Acylphosphatase from Pyrobaculum aerophilum posed a mixed chemical problem for an antibody Fv: the site combined glycine- and proline-containing loops with aromatic, polar and charged side chains. Every structure and every effect on binding described here came from computation, not from experiment.

Target sequence: MEMARAHVFIRGKVQGVFFRQSMKEVAMRNGVKGWVRNRSDGKTVEAVLEGPRDAVMKVLEWARIGPPGARVEDIEVQWEEYKGEFKDFKILPTV

Starting Fv: VH: QVQLVQSGGGVVQPRRSLRLSCAASGFTFSDYFMHWVRQAPGKGLEWVAVILLKYGFSYYADSVKGRFTVSRDNSKNTLYLQMNSLRAEDTSVYYCARLDQSSGSSSSLADYSNTWGQGTLVTVSS VL: QPVLTQPPSASGSPGQRVTISCSGSSSNIGRFGVNWYQQLPGTAPKLLIYSNNKRPSGVPDRFSGSKSGTSASLAISGLQSEDEAVYYCAAPDISLNDALVFGGGTKLTVL

This is the structural model for those sequences.
Amino acid sequence: MEMARAHVFIRGKVQGVFFRQSMKEVAMRNGVKGWVRNRSDGKTVEAVLEGPRDAVMKVLEWARIGPPGARVEDIEVQWEEYKGEFKDFKILPTV
Amino acid sequence: QVQLVQSGGGVVQPRRSLRLSCAASGFTFSDYFMHWVRQAPGKGLEWVAVILLKYGFSYYADSVKGRFTVSRDNSKNTLYLQMNSLRAEDTSVYYCARLDQSSGSSSSLADYSNTWGQGTLVTVSS
Amino acid sequence: QPVLTQPPSASGSPGQRVTISCSGSSSNIGRFGVNWYQQLPGTAPKLLIYSNNKRPSGVPDRFSGSKSGTSASLAISGLQSEDEAVYYCAAPDISLNDALVFGGGTKLTVL
Repeated sequence: MEMARAHVFIRGKVQGVFFRQSMKEVAMRNGVKGWVRNRSDGKTVEAVLEGPRDAVMKVLEWARIGPPGARVEDIEVQWEEYKGEFKDFKILPTV
Repeated sequence: QVQLVQSGGGVVQPRRSLRLSCAASGFTFSDYFMHWVRQAPGKGLEWVAVILLKYGFSYYADSVKGRFTVSRDNSKNTLYLQMNSLRAEDTSVYYCARLDQSSGSSSSLADYSNTWGQGTLVTVSS
Repeated sequence: QPVLTQPPSASGSPGQRVTISCSGSSSNIGRFGVNWYQQLPGTAPKLLIYSNNKRPSGVPDRFSGSKSGTSASLAISGLQSEDEAVYYCAAPDISLNDALVFGGGTKLTVL
């Protein structure tokens, strides 16, 4: 099974709409670990996703639409070397 | 057409439990977050809880965390609030609601409207 | 934790214009859009304004909203006796993980 790591920046109307909470739900259901947080610019959600490649892709596919009330305008994915460093999926403080 | 019909309220003693129900119709229930909001007699609105989509993740106000559990049954289009360890300060009218947060950015007109249930009174008498 | 601050009451005579203020912080109104709700006695709240200044279908254009910085305002022009109600502002709060916060409500009396 191919393992993957993605560093993701999701831009648009993505804060104040339970985006991070919804991503955590989707990630955990797909066995994807990592974290998600708001950026202080008011319009960016940042995440790191680690897991089986097909599972990471399912979370990214969901992220292109997001939860009800969101409008995703752009998604930037930076593929990184898999590290296996996470035990769960966490919401981190805004930076 | 969107409709939320509530049931399950009543008078209950402190430290007891009560379960509220909210039956939904007129929309695809499983595609929407559902909220509980309460209002103590003569007081303002207080957000209580949200349940996310079909996976059932939920989030709570600090005042009820650990005591209340929100759940949904998507096959019955029904939202529930299980209230345990009830306290006098939980006395309120409880509303279920489909709320648009200020995002208003969805392309559907249904995404710009809120629908509230009729409210259910819970009285916790000491 | 802050509740959005509204005056507890407001009043006006028929035909007049009345405004209701709502004061928040950078964690709620300063970041996110504001909704306004009207609650008639004995009824559930009804959405009156969303996204600061937009009206749902069926809400008369004499209701209007605005936002500046961390404050919001609801204006009611051409005041009518049926406008007598309690008005609540609401917004998500980033410090509460997008949970909603409400104002304390403003009871509007039509003289």

Numbering ran sequentially along each chain, and residues without a heavy-chain or light-chain label belong to the target. Each mutant was made from, and compared with, the best design so far, called the reference.

Light-chain F32L was predicted to be beneficial and became the reference. Leucine lay against Q15 and G16 as phenylalanine had, suggesting that this loop did not need an aromatic partner. Hydrogen bonds also appeared from the light-chain I94 backbone to R20 and from light-chain N97 to Q21, perhaps because the smaller side chain let the light chain settle better.

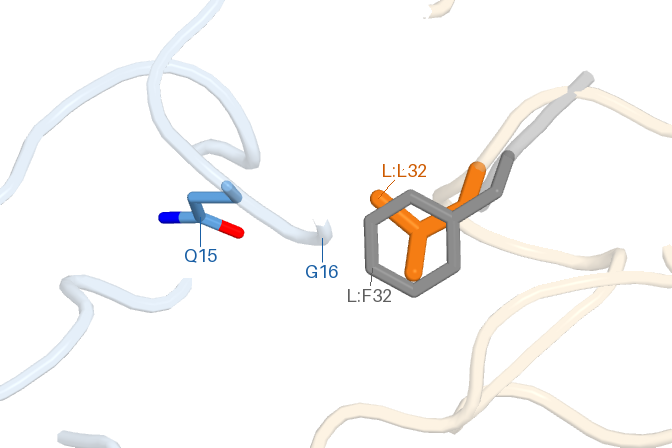
Light-chain F32L beside Q15 and G16, with the old side chain gray, the new one orange and target residues blue. In every panel, a dashed line is a polar contact in that particular model; the description keeps to bonds found in a majority of the models.

Heavy-chain G104S was predicted to be neutral and was not kept. Glycine had grazed R71, whereas serine made no lasting contact. Light-chain R31 gained packing against G42, while light-chain N97 lost a hydrogen bond to Q21.

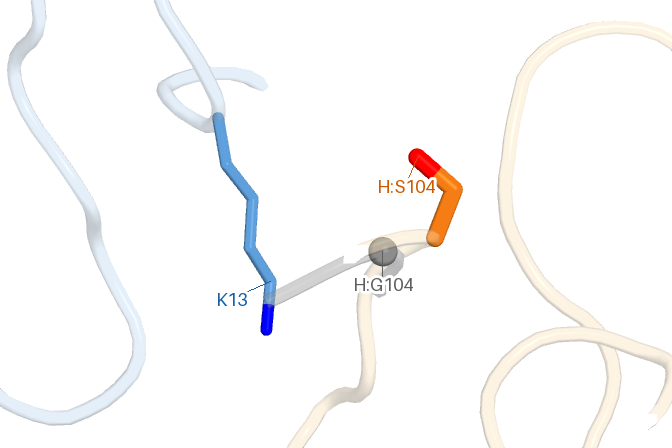
Heavy-chain G104S, shown with target K13.

Heavy-chain F33N + L53P + D100P + N114D was superior by the score and became the reference. Heavy-chain N33 retained only P68 from the phenylalanine's contacts with F18, P67 and P68, and heavy-chain P53 stayed against P68. Neither edited CDR-H3 position made steady contact before or after. Heavy-chain L52 moved from F18 and Q21 to P68, heavy-chain H35 left F18, and heavy-chain F57 gained S22 and V26. Better seating of CDR-H2 may have helped, but no single edit could be credited.

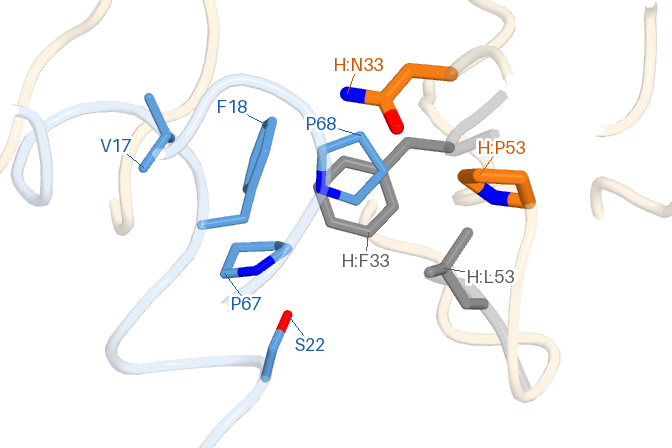
Heavy-chain F33N + L53P, with target F18, P67 and P68.

Heavy-chain G104S, repeated on this reference, left predicted affinity about the same and was dropped. Serine now rested on R71, where glycine had lacked steady contact, but light-chain R31 lost G42.

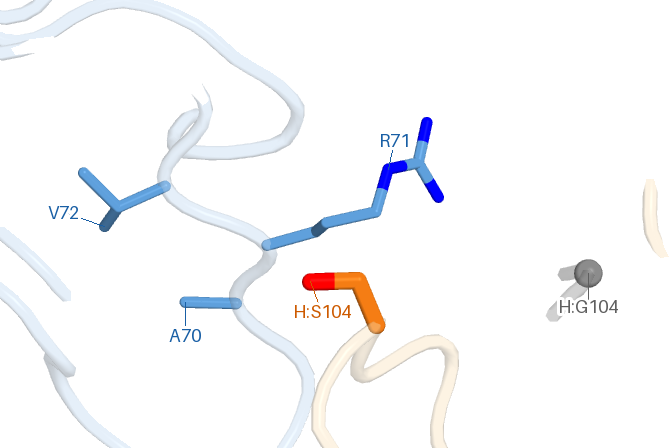
Heavy-chain G104S near A70, R71 and V72, with the old binder superimposed on the new pose.

Heavy-chain S103P + light-chain L32F + P92S was far inferior by the score. In the reference, light-chain L32 and P92 both met G16, and heavy-chain S103 only brushed K13. The mutant could not be placed reliably, so its contacts were unknown. Adding one proline and removing another may have reshaped both CDR3 loops.

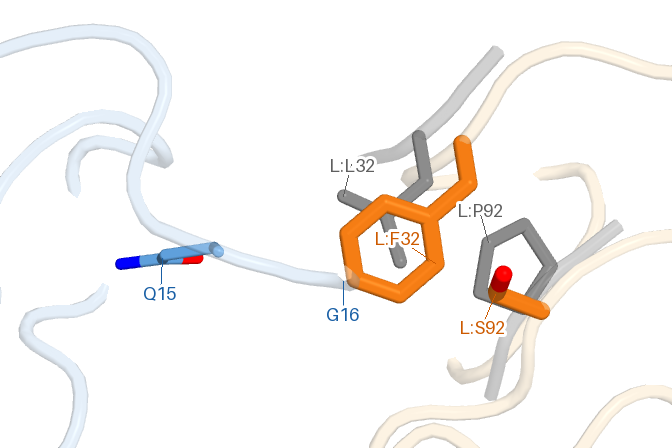
Light-chain L32F + P92S beside Q15 and G16.

Heavy-chain Y55W + Q101P + light-chain D98R was expected to reduce affinity greatly, and no dependable binding mode emerged. The heavy-chain Y55 backbone had bonded to R29, and heavy-chain Q101 had skimmed P68 and G69. Light-chain D98 had hydrogen-bonded to the backbone of G16, V17 and F18 and formed a salt bridge with R20. Backbone amides beside an arginine suit a carboxylate, making the charge reversal a plausible cause.

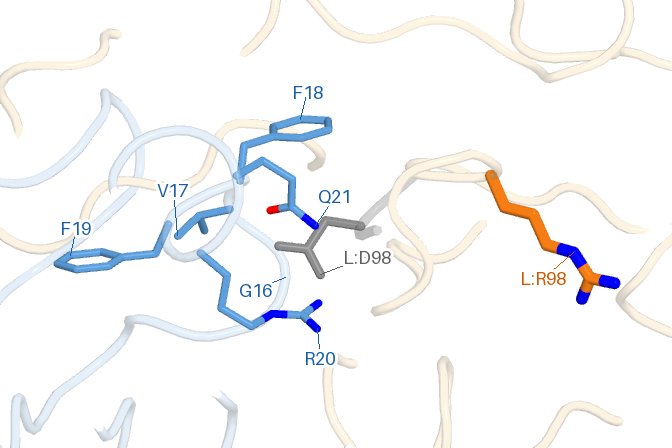
Light-chain D98R overlaid on the reference pose, beside the target segment G16 to Q21.

Predicted affinity was much lower for heavy-chain N33K + Y55F + S103P. The lysine scarcely reached P68, against which asparagine had packed, and heavy-chain L52 also lost P68. The phenylalanine only brushed R29 and W62, without the earlier backbone bond to R29, while the proline remained marginal near K13 and G69. The heavy chain's hold around P68 appeared to have loosened.

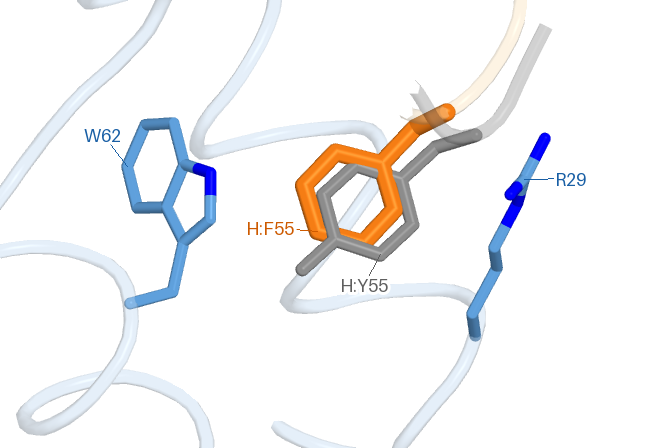
Heavy-chain Y55F, with target R29 and W62.

Heavy-chain N33V + F57H + light-chain L32Q + D98F was predicted to be strongly deleterious. The edits replaced, respectively, residues meeting P68, the helix face from S22 to R29, Q15 and G16, and the loop backbone beside R20. No trustworthy complex was obtained. Phenylalanine could not have supplied the aspartate's polar bonds, although any of the edits might have contributed.

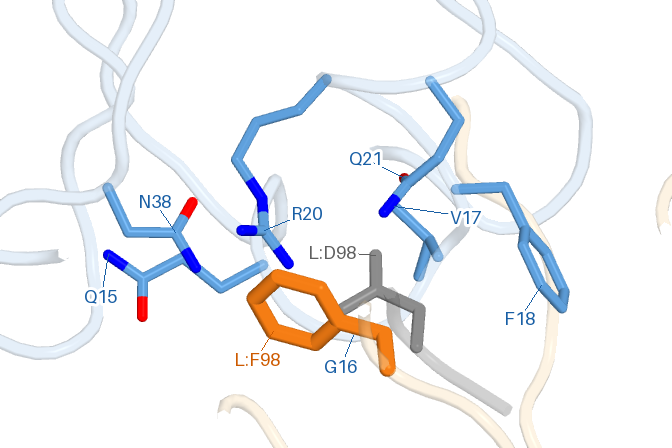
Light-chain D98F placed on the reference pose, near G16, V17, F18 and R20.

Heavy-chain V50K + Y59A + S102N + light-chain P92Y was markedly inferior by the score, and its placement was uncertain. Heavy-chain V50 and Y59 had flanked F18, with the tyrosine also meeting Q21 and hydrogen-bonding to S22. Adding a charge and removing a ring probably spoiled this nonpolar seat. Tyrosine may also have crowded G16 where light-chain P92 had fitted; heavy-chain S102 had hardly touched K13.

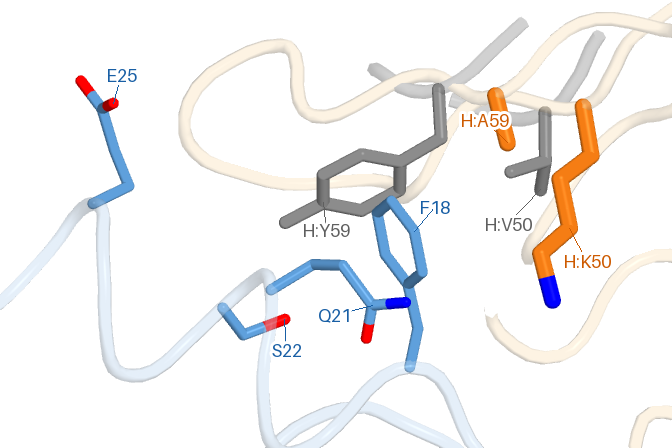
Heavy-chain Y59A + V50K, with target F18, Q21, S22 and E25.

Heavy-chain N33L + V50W + P53M + Y55S was expected to reduce affinity sharply. The original residues had contacted P68, F18 and R29, and the mutant had no reliable orientation. Tryptophan may have overfilled the space beside F18, but its effect could not be separated from the others.

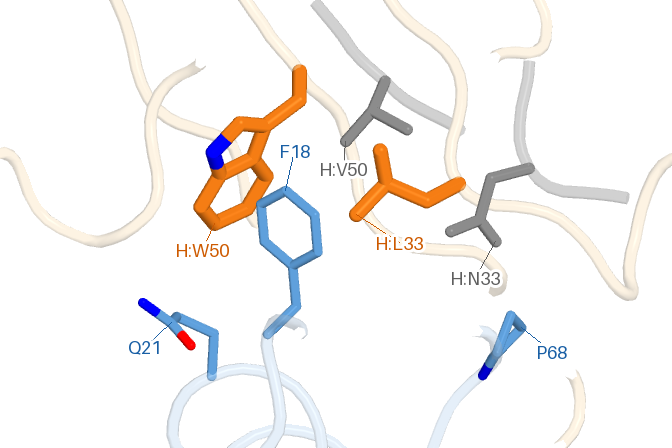
Heavy-chain V50W + N33L, with target F18, Q21 and P68.

For heavy-chain V50Q + Q101I + light-chain D98Y, predicted affinity was far lower. Without a credible complex, only the old contacts offered clues: a polar amide replaced the valine against F18, and a bulky neutral ring replaced the carboxylate beside R20. Heavy-chain Q101 had little direct contact to lose.

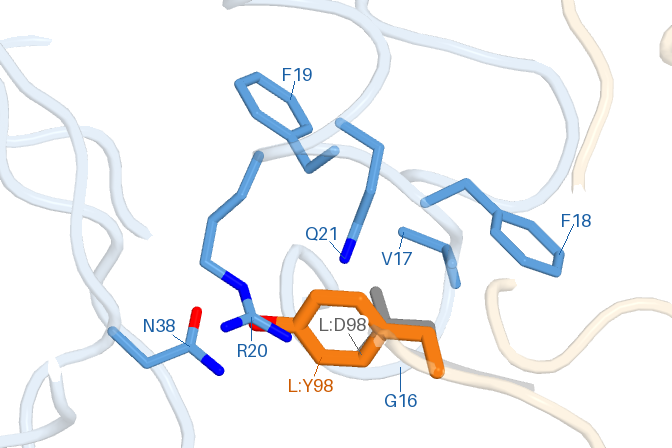
Light-chain D98Y superimposed on the reference pose, with G16 to Q21 and N38.

Heavy-chain Y55D + Y59H + light-chain D98N was predicted to be highly deleterious, leaving the binding geometry unresolved. Asparagine kept the aspartate's size but not its charge, so it could not form the salt bridge with R20. This did not isolate the role of charge, because the tyrosines that had met R29, F18 and S22 changed too.

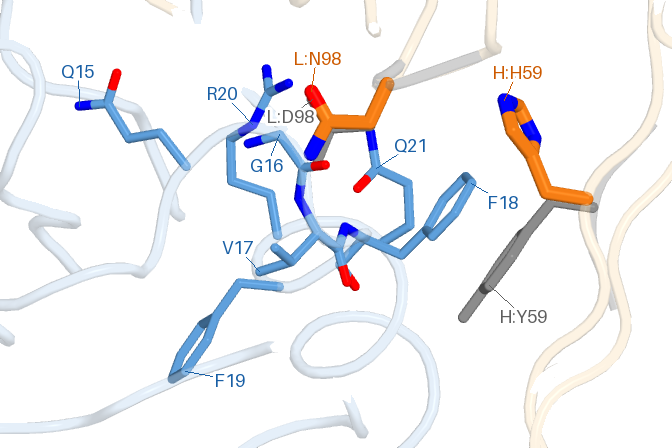
Light-chain D98N + heavy-chain Y59H laid over the reference pose, beside Q15 to Q21.

Heavy-chain D111R was far inferior by the score. Aspartate had made no stable target contact, whereas arginine hydrogen-bonded to the G16 backbone and lay against V17. These added contacts did not explain the loss. The charge reversal may have disturbed CDR-H3 or the local electrostatics.

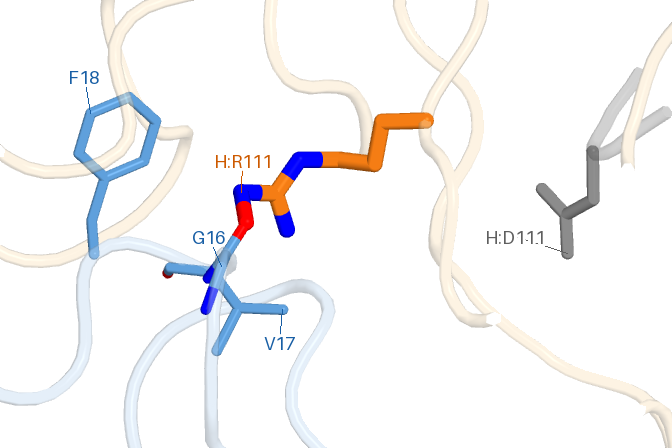
Heavy-chain D111R near G16, V17 and F18, with the old binder aligned to the new pose.

Heavy-chain P53S + S102G + light-chain I94D was expected to enhance affinity and became the reference. Light-chain D94 kept the backbone bond to R20 and added a salt bridge with it, plus hydrogen bonds to N38 and T94. Heavy-chain S53 still met P68, and heavy-chain G102 still only grazed K13. Heavy-chain N33 gained a hydrogen bond to the P68 backbone, and light-chain R31 reached S40. Matching a polar patch with a carboxylate was a likely benefit, though it was not tested alone.

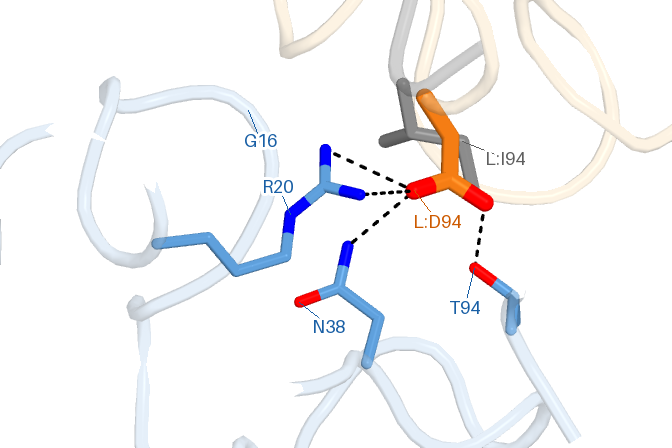
Light-chain I94D, with target G16, R20, N38 and T94.

Heavy-chain Y55L + F57G + S103A + light-chain P92L had lower predicted affinity and was discarded. Leucine and glycine lost the aromatic residues' contacts with W62, P68 and the helix from S22 to R29. Heavy-chain A103 lacked the serine's backbone bond to R71, while light-chain L92 still met G16. Heavy-chain N33 and light-chain D98 lost their bonds to the P68 and G16 backbones, respectively, and light-chain R31 left S40. Uncovering the helix probably contributed.

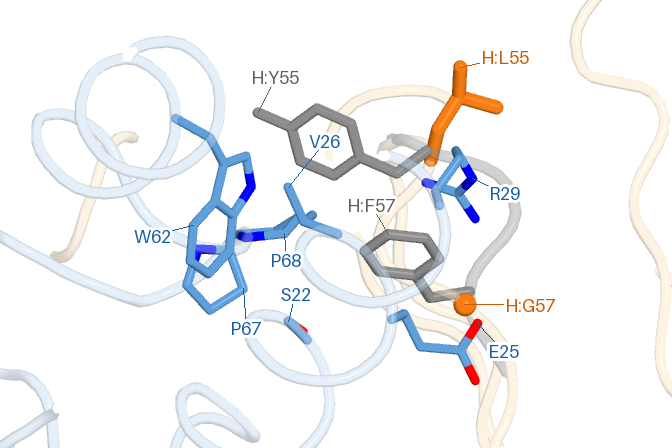
Heavy-chain F57G + Y55L, with target S22, E25, V26, R29, W62 and P68.

The best design carried heavy-chain F33N + L53S + D100P + S102G + N114D and light-chain F32L + I94D. It was far superior to the start by the score, with a confidently modelled interface.

Final Fv: VH: QVQLVQSGGGVVQPRRSLRLSCAASGFTFSDYNMHWVRQAPGKGLEWVAVILSKYGFSYYADSVKGRFTVSRDNSKNTLYLQMNSLRAEDTSVYYCARLPQGSGSSSSLADYSDTWGQGTLVTVSS VL: QPVLTQPPSASGSPGQRVTISCSGSSSNIGRLGVNWYQQLPGTAPKLLIYSNNKRPSGVPDRFSGSKSGTSASLAISGLQSEDEAVYYCAAPDDSLNDALVFGGGTKLTVL

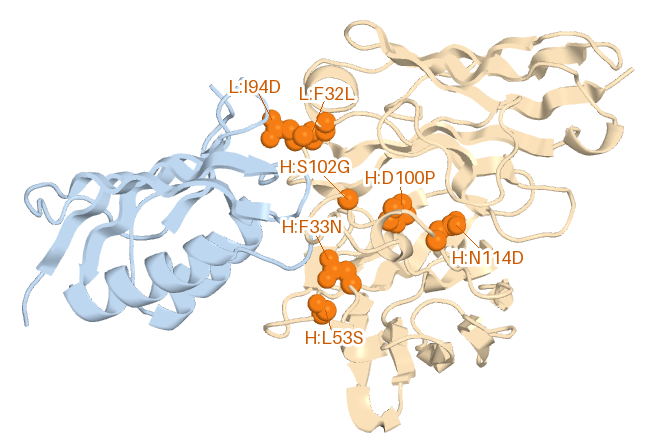
The final complex, with the target pale blue, the binder pale orange and side chains differing from the start as orange spheres.

The predictions favored two light-chain carboxylates around R20: D98 facing the target backbone from G16 to F18, and D94 reaching target N38 and T94. Leucine was preferred to phenylalanine at light-chain 32, beside Q15 and G16. Heavy-chain W47, V50 and Y59 gave F18 a nonpolar seat, aromatic heavy-chain Y55 and F57 covered W62 and the helix, and small polar heavy-chain N33 and S53 met P68. The predictions disfavored arginine at heavy-chain 111, despite its extra contacts. They also disfavored mutants that replaced light-chain D98 or P92, put bulky or polar residues at heavy-chain 50, or altered the CDR-H2 aromatics, although those lessons rested on combined edits.